# Changing a minibinder against flavodoxin, side chain by side chain

The target is flavodoxin from Metamycoplasma arthritidis.

Target sequence: MNLMMNKALVVYFSATGLTRKVAEEIVKTTGAQLEEIVPLEKYSDDDLTWTNPNSRASIEHKNPQMRPKIQLPLVNLDDYEIIYLGFPIWWGIAPAVVFSFLEMFNLANKKFMVFCTSGSSNALSAVADLNEKYPQANWISAMRFGYGFTNRHIKQWIEDNLK

Starting binder sequence: MSSSPKYIKISKKSKKSKKIKLKDGSEVEIPAGDISLILNISPDNEPRYRLYVYKKDGDNEVYKIYKIPLEVFLKLLKKQ

This is the structural model for those sequences.
Amino acid sequence: MNLMMNKALVVYFSATGLTRKVAEEIVKTTGAQLEEIVPLEKYSDDDLTWTNPNSRASIEHKNPQMRPKIQLPLVNLDDYEIIYLGFPIWWGIAPAVVFSFLEMFNLANKKFMVFCTSGSSNALSAVADLNEKYPQANWISAMRFGYGFTNRHIKQWIEDNLK
Amino acid sequence: MSSSPKYIKISKKSKKSKKIKLKDGSEVEIPAGDISLILNISPDNEPRYRLYVYKKDGDNEVYKIYKIPLEVFLKLLKKQ
């Protein structure tokens, strides 16, 4: 019980590696355990072609109930007090594999710090969507990382929002 | 299937922090900055009132998210 109050977990999905880089820097900053959300079927380049309405990513977005299969998580969220949840922003929200992961657990009152990556899409729409879907969770803060982030940005984000 | 929860977003700028006194005597302090008032409307849940406070951090954007009571939400709506 007491160990859960001080434990942190970084959970992320990354298609191209940018989100993974952010996740790794958060682990360096916090000492958190790291867990990757791994789709059972990997996304190919064709799957990620946004302009093709029949690509896998497009189909997953168009079906709001789509929950792509993922590899069984190696963690239980009950063991952690704070979750850093990371993903690239796809059409203004999280990829559906993130929902697949979250729905395996009881999220009531679980604390989330969201880190998301995009060139231009904003974090507000992504975290507002999560808050709508999972209002029982405690969504504390969201940060969008572009290119050129530093460890200082991560340290400041954590200090400003978790004290 | 026919019902898709939605939210209403109202964006405002606040030049300085404000304290809002509630009817019960307590106070809520609202930080300065760009803010978004979000009302979540869902057929399955009570309306929920959220305040998103935007802070720019170089090339990165940060939102801090507050659950606020209706009284605070309405008072913030009155401000230009």

All structures and shifts in binding described here are computed predictions, untested by experiment.

## 1. What do Y52S and N60R do to the starting binder?

They are predicted to diminish binding sharply. In the starting design, our first baseline, binder Y52 lies against target L124, V127 and A128 and hydrogen bonds to N131. Binder N60 meets target M143 and hydrogen bonds to H153 and the G146 backbone. The variant cannot be placed reliably on the target, so its contacts are unknown, and neither change can be blamed alone.

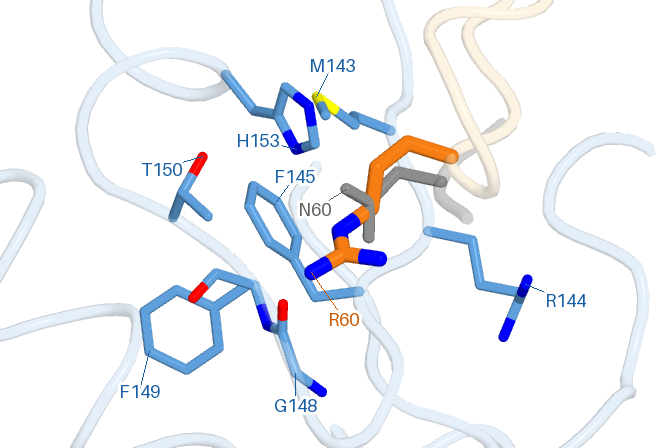
N60R near target M143, F149 and H153, with the old side chain gray, the new one orange and target residues blue. Each close-up shows one of several predicted models, with close polar atoms joined by dashes; a bond that most other predictions lack is treated as absent in the text.

## 2. How does the binder fare with Y54K and N60Q?

This variant comes out far ahead in the prediction and becomes the baseline. Binder Q60, one methylene longer than asparagine, keeps the contacts with target M143 and G146. It gives up the hydrogen bond to target H153 and rests against both that ring and F149. Binder position 54 has no lasting target contact before or after, so glutamine's reach is the likelier explanation, though the changes are not tested separately.

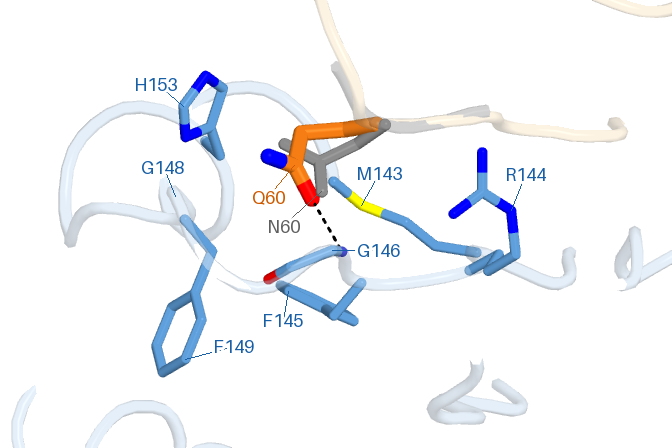
N60Q beside target M143, G146, F149 and H153.

## 3. What happens with K6I and K67N?

Predicted affinity is lower, and the baseline stays. Binder K6, on strand 1, leans on target E132, while binder K67, on strand 6, grazes target A137 and N138. Neither replacement keeps a steady contact. A salt bridge appears between binder D59 and target R144, but apparently does not make up for losing the long, charged lysines.

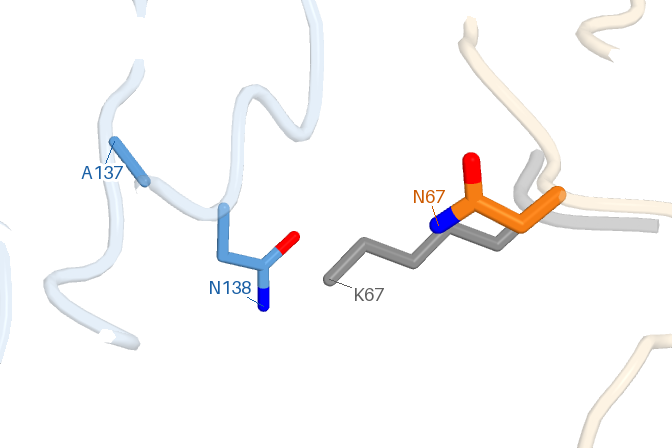
K67N near target A137 and N138.

## 4. What about K55L with K67H?

The pair is expected to reduce affinity and is dropped. Binder K55 forms a salt bridge with target D160, which uncharged leucine cannot replace. Binder H67 loses lysine's faint touch on the target loop, and binder N40 slips off target E132. The missing salt bridge is a plausible cause, though not an isolated one.

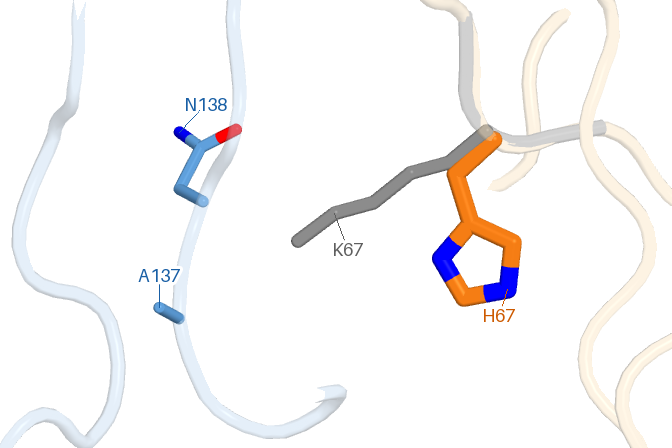
K67H near target A137 and N138.

## 5. How do K6R, D57E, V62L and Y63F work together?

Conservative as they look, they come out far behind in the prediction. Binder L62 and F63 preserve the old contacts, but R6 only skims target E132, and binder N40 loses its contact there. At binder position 57, aspartate's salt bridge to target R152 gives way to a glutamate close to target D160. Trading attraction for repulsion may explain much of the loss.

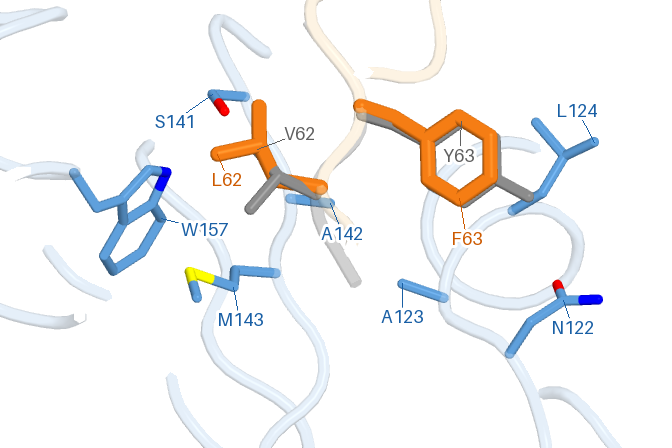
Y63F and V62L among target A123, L124, M143 and W157.

## 6. What does Y7Q do on its own?

Predicted affinity is essentially unchanged, so the baseline keeps its tyrosine. That ring, on binder strand 1, rests on target A128 and E132, which glutamine only brushes. Elsewhere, binder K64 gains a hydrogen bond to the target N161 backbone, and binder N40 leaves target E132. The ring appears dispensable.

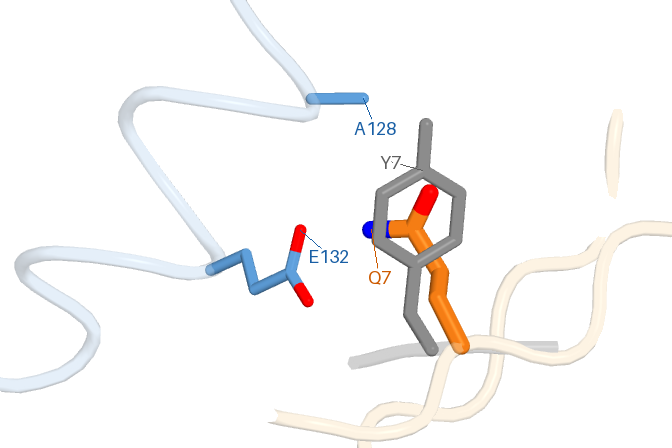
Y7Q beside target A128 and E132.

## 7. Where do K6E, K9R, D57E and E61D lead?

Predicted affinity is much lower, and none is kept. Binder E6 loses touch with target E132, a fellow acid, and binder E57 again trades target R152 for a spot near D160. Binder D61 retains its salt bridge and backbone pairing with target R144 but loses N122, while binder D59 loses its backbone hydrogen bond to R144. Binder R9 makes only glancing contacts. Poorly placed negative charge is a reasonable suspect.

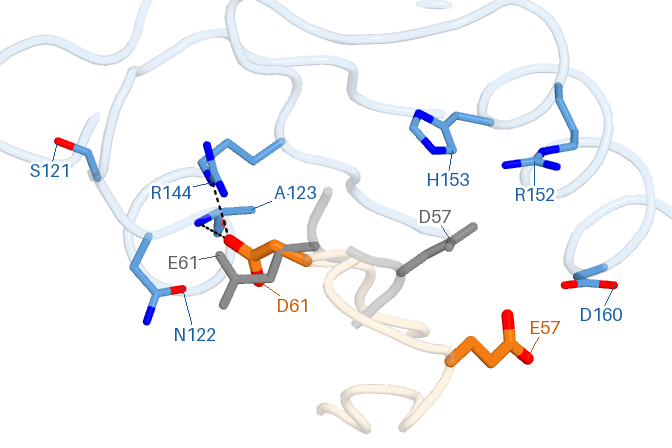
E61D and D57E with target N122, R144, R152 and D160.

## 8. What is the effect of V62S?

It is predicted to boost binding and joins the baseline. On binder strand 6, valine touches target M143 and W157, whereas the smaller, polar serine touches only M143. The gain belongs to this change, but the contacts do not explain it.

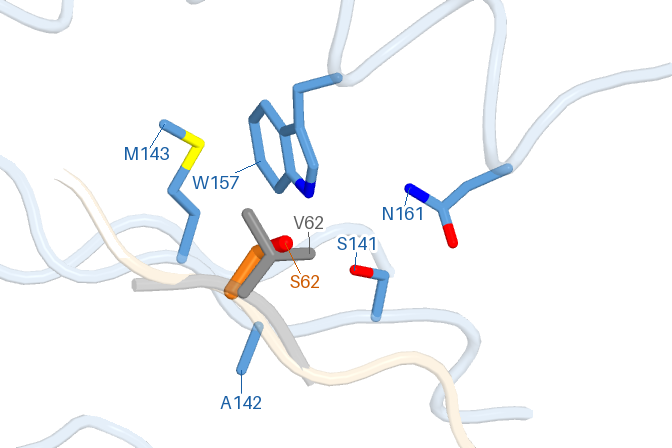
V62S near target M143 and W157.

## 9. What comes of K9L, S42Y, Y52W and K64I?

The variant falls far behind the baseline in the prediction, with no dependable binding arrangement. Tryptophan may be too bulky for the spot where binder Y52 meets the target helix, and it lacks the hydroxyl suited to target N131. The changes also replace binder K64, which hydrogen bonds to the target D160 backbone, and binder K9 and S42, which sit by target L124 and E132 respectively. Any of these could contribute.

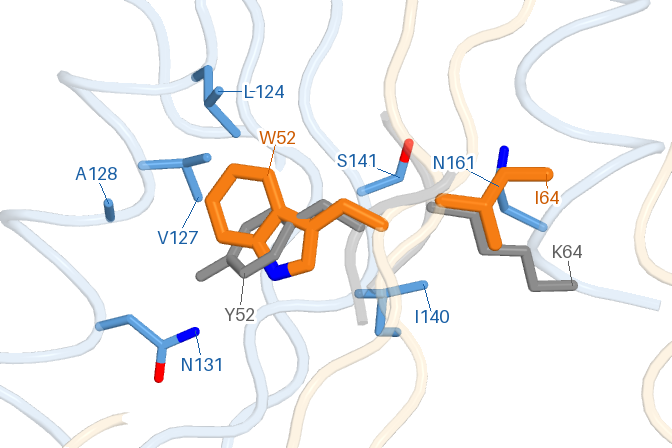
Y52W and K64I with target L124, V127, N131 and N161.

## 10. How does Y52H compare with the baseline?

This single change is expected to reduce affinity greatly, so tyrosine stays. Binder H52, on strand 5, still reaches target A128 but loses L124, V127 and the hydrogen bond to N131. Binder I65 picks up target S141, without rescuing the result. Histidine seems too short and polar to cover the hydrophobic patch while also reaching the asparagine.

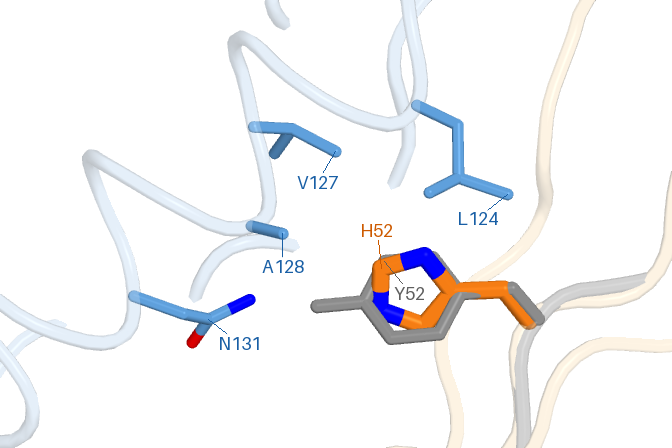
Y52H facing target L124, V127, A128 and N131.

## 11. What follows from N40K, Q60H, Y63E and K64L?

Together they are predicted to diminish binding severely, and no trustworthy complex emerges. In the baseline, which stands, binder Y63 covers target L124 while its backbone bonds to target S141 and A142. Glutamate would put a charge against that leucine. Binder Q60 and K64 also lose side chains that bond to the target backbone, whereas binder N40 had only light contacts. Their separate effects are unknown.

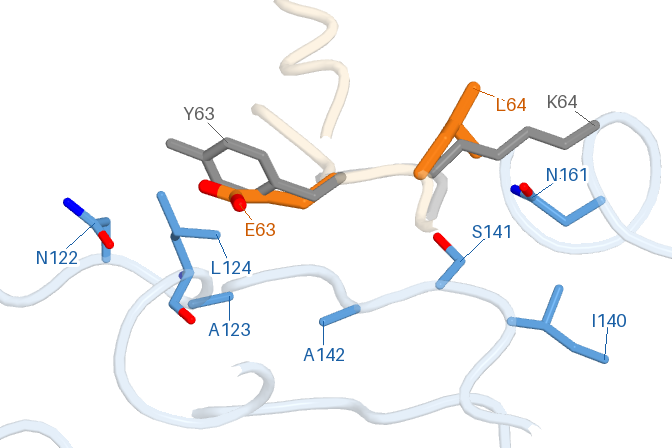
Y63E and K64L near target L124, S141, A142 and N161.

## 12. What difference does S36D make?

The prediction is about level, and the change is not carried forward. On binder strand 4, serine just grazes target L124, and aspartate makes fuller contact. A carboxylate is a poor partner for leucine, which may be why the closer fit earns nothing.

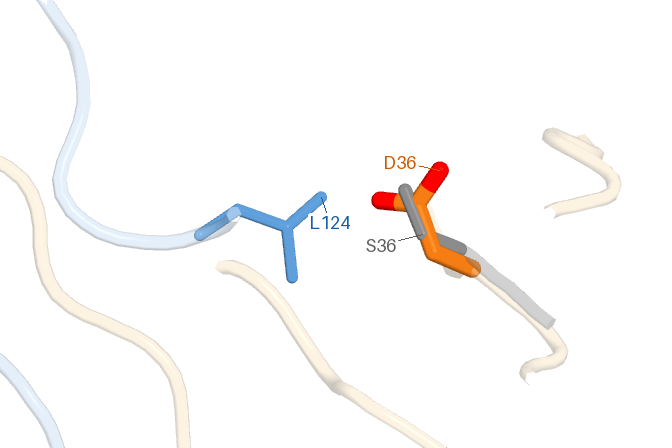
S36D next to target L124.

## 13. How does the interface respond to I65L?

Leucine comes out behind in the prediction, so isoleucine remains. Binder I65 nestles against target V127, W139 and I140 and pairs its backbone with I140. Leucine preserves all of this except the packing against I140. The two side chains are the same size, so shape probably matters, and isoleucine's branch near the backbone also tends to suit a strand.

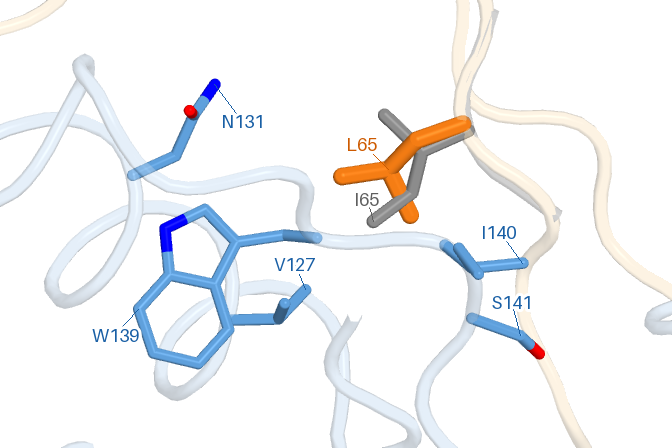
I65L among target V127, W139 and I140.

## 14. What do Y7Q, K9R, S14L and R50F do in combination?

They are expected to enhance affinity, and all four enter the baseline. Binder Q7 now hydrogen bonds to the target A128 backbone and lies against A128 and E132. Binder R9 trades target L124 for light contact with S125, A128 and D129, while binder S36 settles against L124. Binder F50 stays against target N131 without arginine's hydrogen bond, and binder position 14 remains out of steady contact. Y7Q alone was neutral on an earlier baseline, so the gain may depend on the other changes or on the combination.

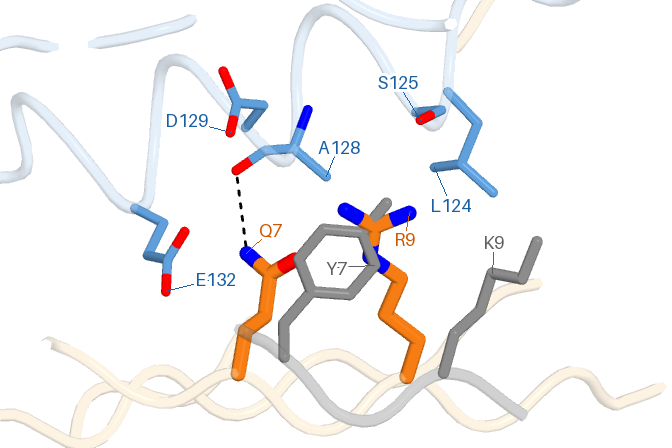
Y7Q and K9R along target L124, A128, D129 and E132.

## 15. Where do Q7W, R9S, N40S and F50H leave the design?

Predicted affinity hardly moves, and the baseline holds. Binder W7 exchanges glutamine's hydrogen bond for a spread across target L124, S125 and A128. Binder S40 still meets target E132, while binder S9 and H50 make only faint contacts. Other contacts come and go, suggesting that this flank tolerates several arrangements.

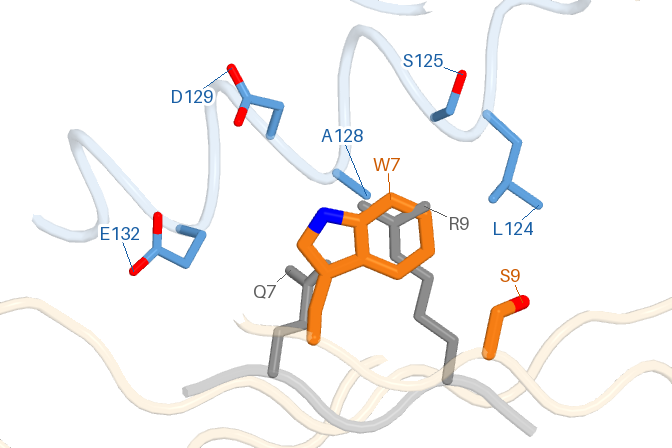
Q7W and R9S along target L124, S125 and A128.

## 16. What is the result of Q7F, R48D, F50R and Y52F?

Predicted affinity is far lower, and the set is discarded. Binder F52 keeps tyrosine's hydrophobic contacts but cannot hydrogen bond to target N131. Binder F7 loses target A128, and binder D48 only skims target P135. Binder D59 and Q60 also lose their hydrogen bonds to target R144 and G146. New hydrogen bonds from binder R50 to target N131 and the P135 backbone evidently do not compensate. The missing hydroxyl may matter, but its effect is not isolated.

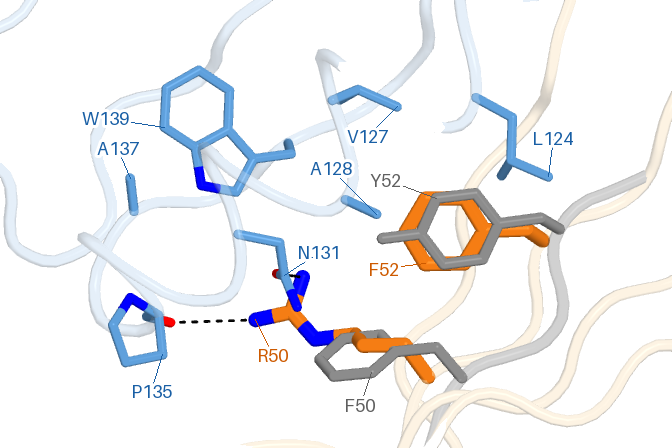
Y52F and F50R near target V127, N131 and P135.

## 17. How do I38M, N40Q, D57K and K67L turn out?

The variant comes out behind the baseline in the prediction. Reversing the charge at binder position 57 moves its salt bridge from target R152 to D160. Binder M38 meets target A128, and binder Q40 leaves target E132 to bond to the N131 backbone. Meanwhile, binder L67 loses touch with target N138, and binder Q60 loses its hydrogen bond to target G146. Such losses may outweigh the new contacts.

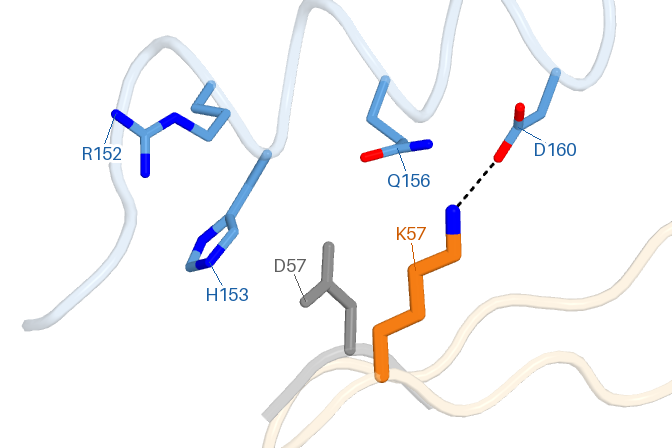
D57K among target R152, H153, Q156 and D160.

## What does this target want from a binder?

The best design overall is variant 14, which comes out far ahead of the start in the prediction. It carries Y7Q, K9R, S14L, R50F, Y54K, N60Q and V62S.

Final binder sequence: MSSSPKQIRISKKLKKSKKIKLKDGSEVEIPAGDISLILNISPDNEPRYFLYVKKKDGDQESYKIYKIPLEVFLKLLKKQ

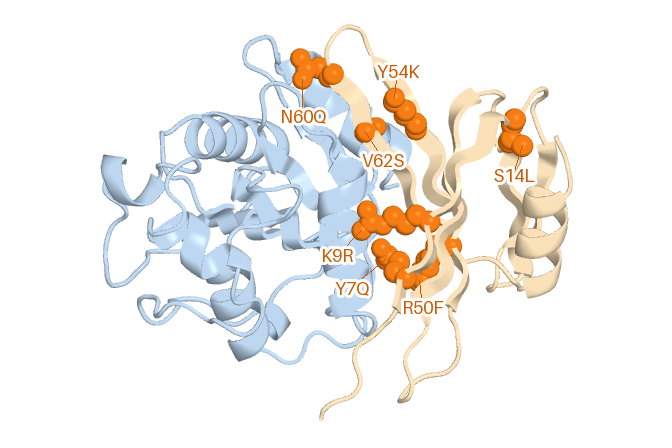
The final complex, with the target pale blue, the binder pale orange and side chains that differ from the start as orange spheres.

The predictions favor a binder strand that pairs with the target backbone, joining binder E61, Y63 and I65 to target R144, A142 and I140. Along that strand, they prefer small serine over valine at 62 and isoleucine over leucine at 65, each supported by a single change. Evidence from combined changes points to glutamine at 60 to reach target F149, an aromatic ring at 63 over target L124, and lysine at 64 for the target D160 backbone.

Against the target helix, the predictions favor tyrosine at binder position 52, which both covers target L124, V127 and A128 and hydrogen bonds to N131. Every variant replacing it falls far behind. Binder positions 7, 9, 36 and 50 appear more forgiving.

The favored charges are binder K55 opposite target D160 and the short acid D57 opposite target R152. Variants that lengthen that acid to glutamate, or replace binder K6, K55 or K67, all have lower predicted affinity, although each carries other changes too. On this evidence, avoid replacing binder Y52, stripping away those lysines or placing an acid beside target D160.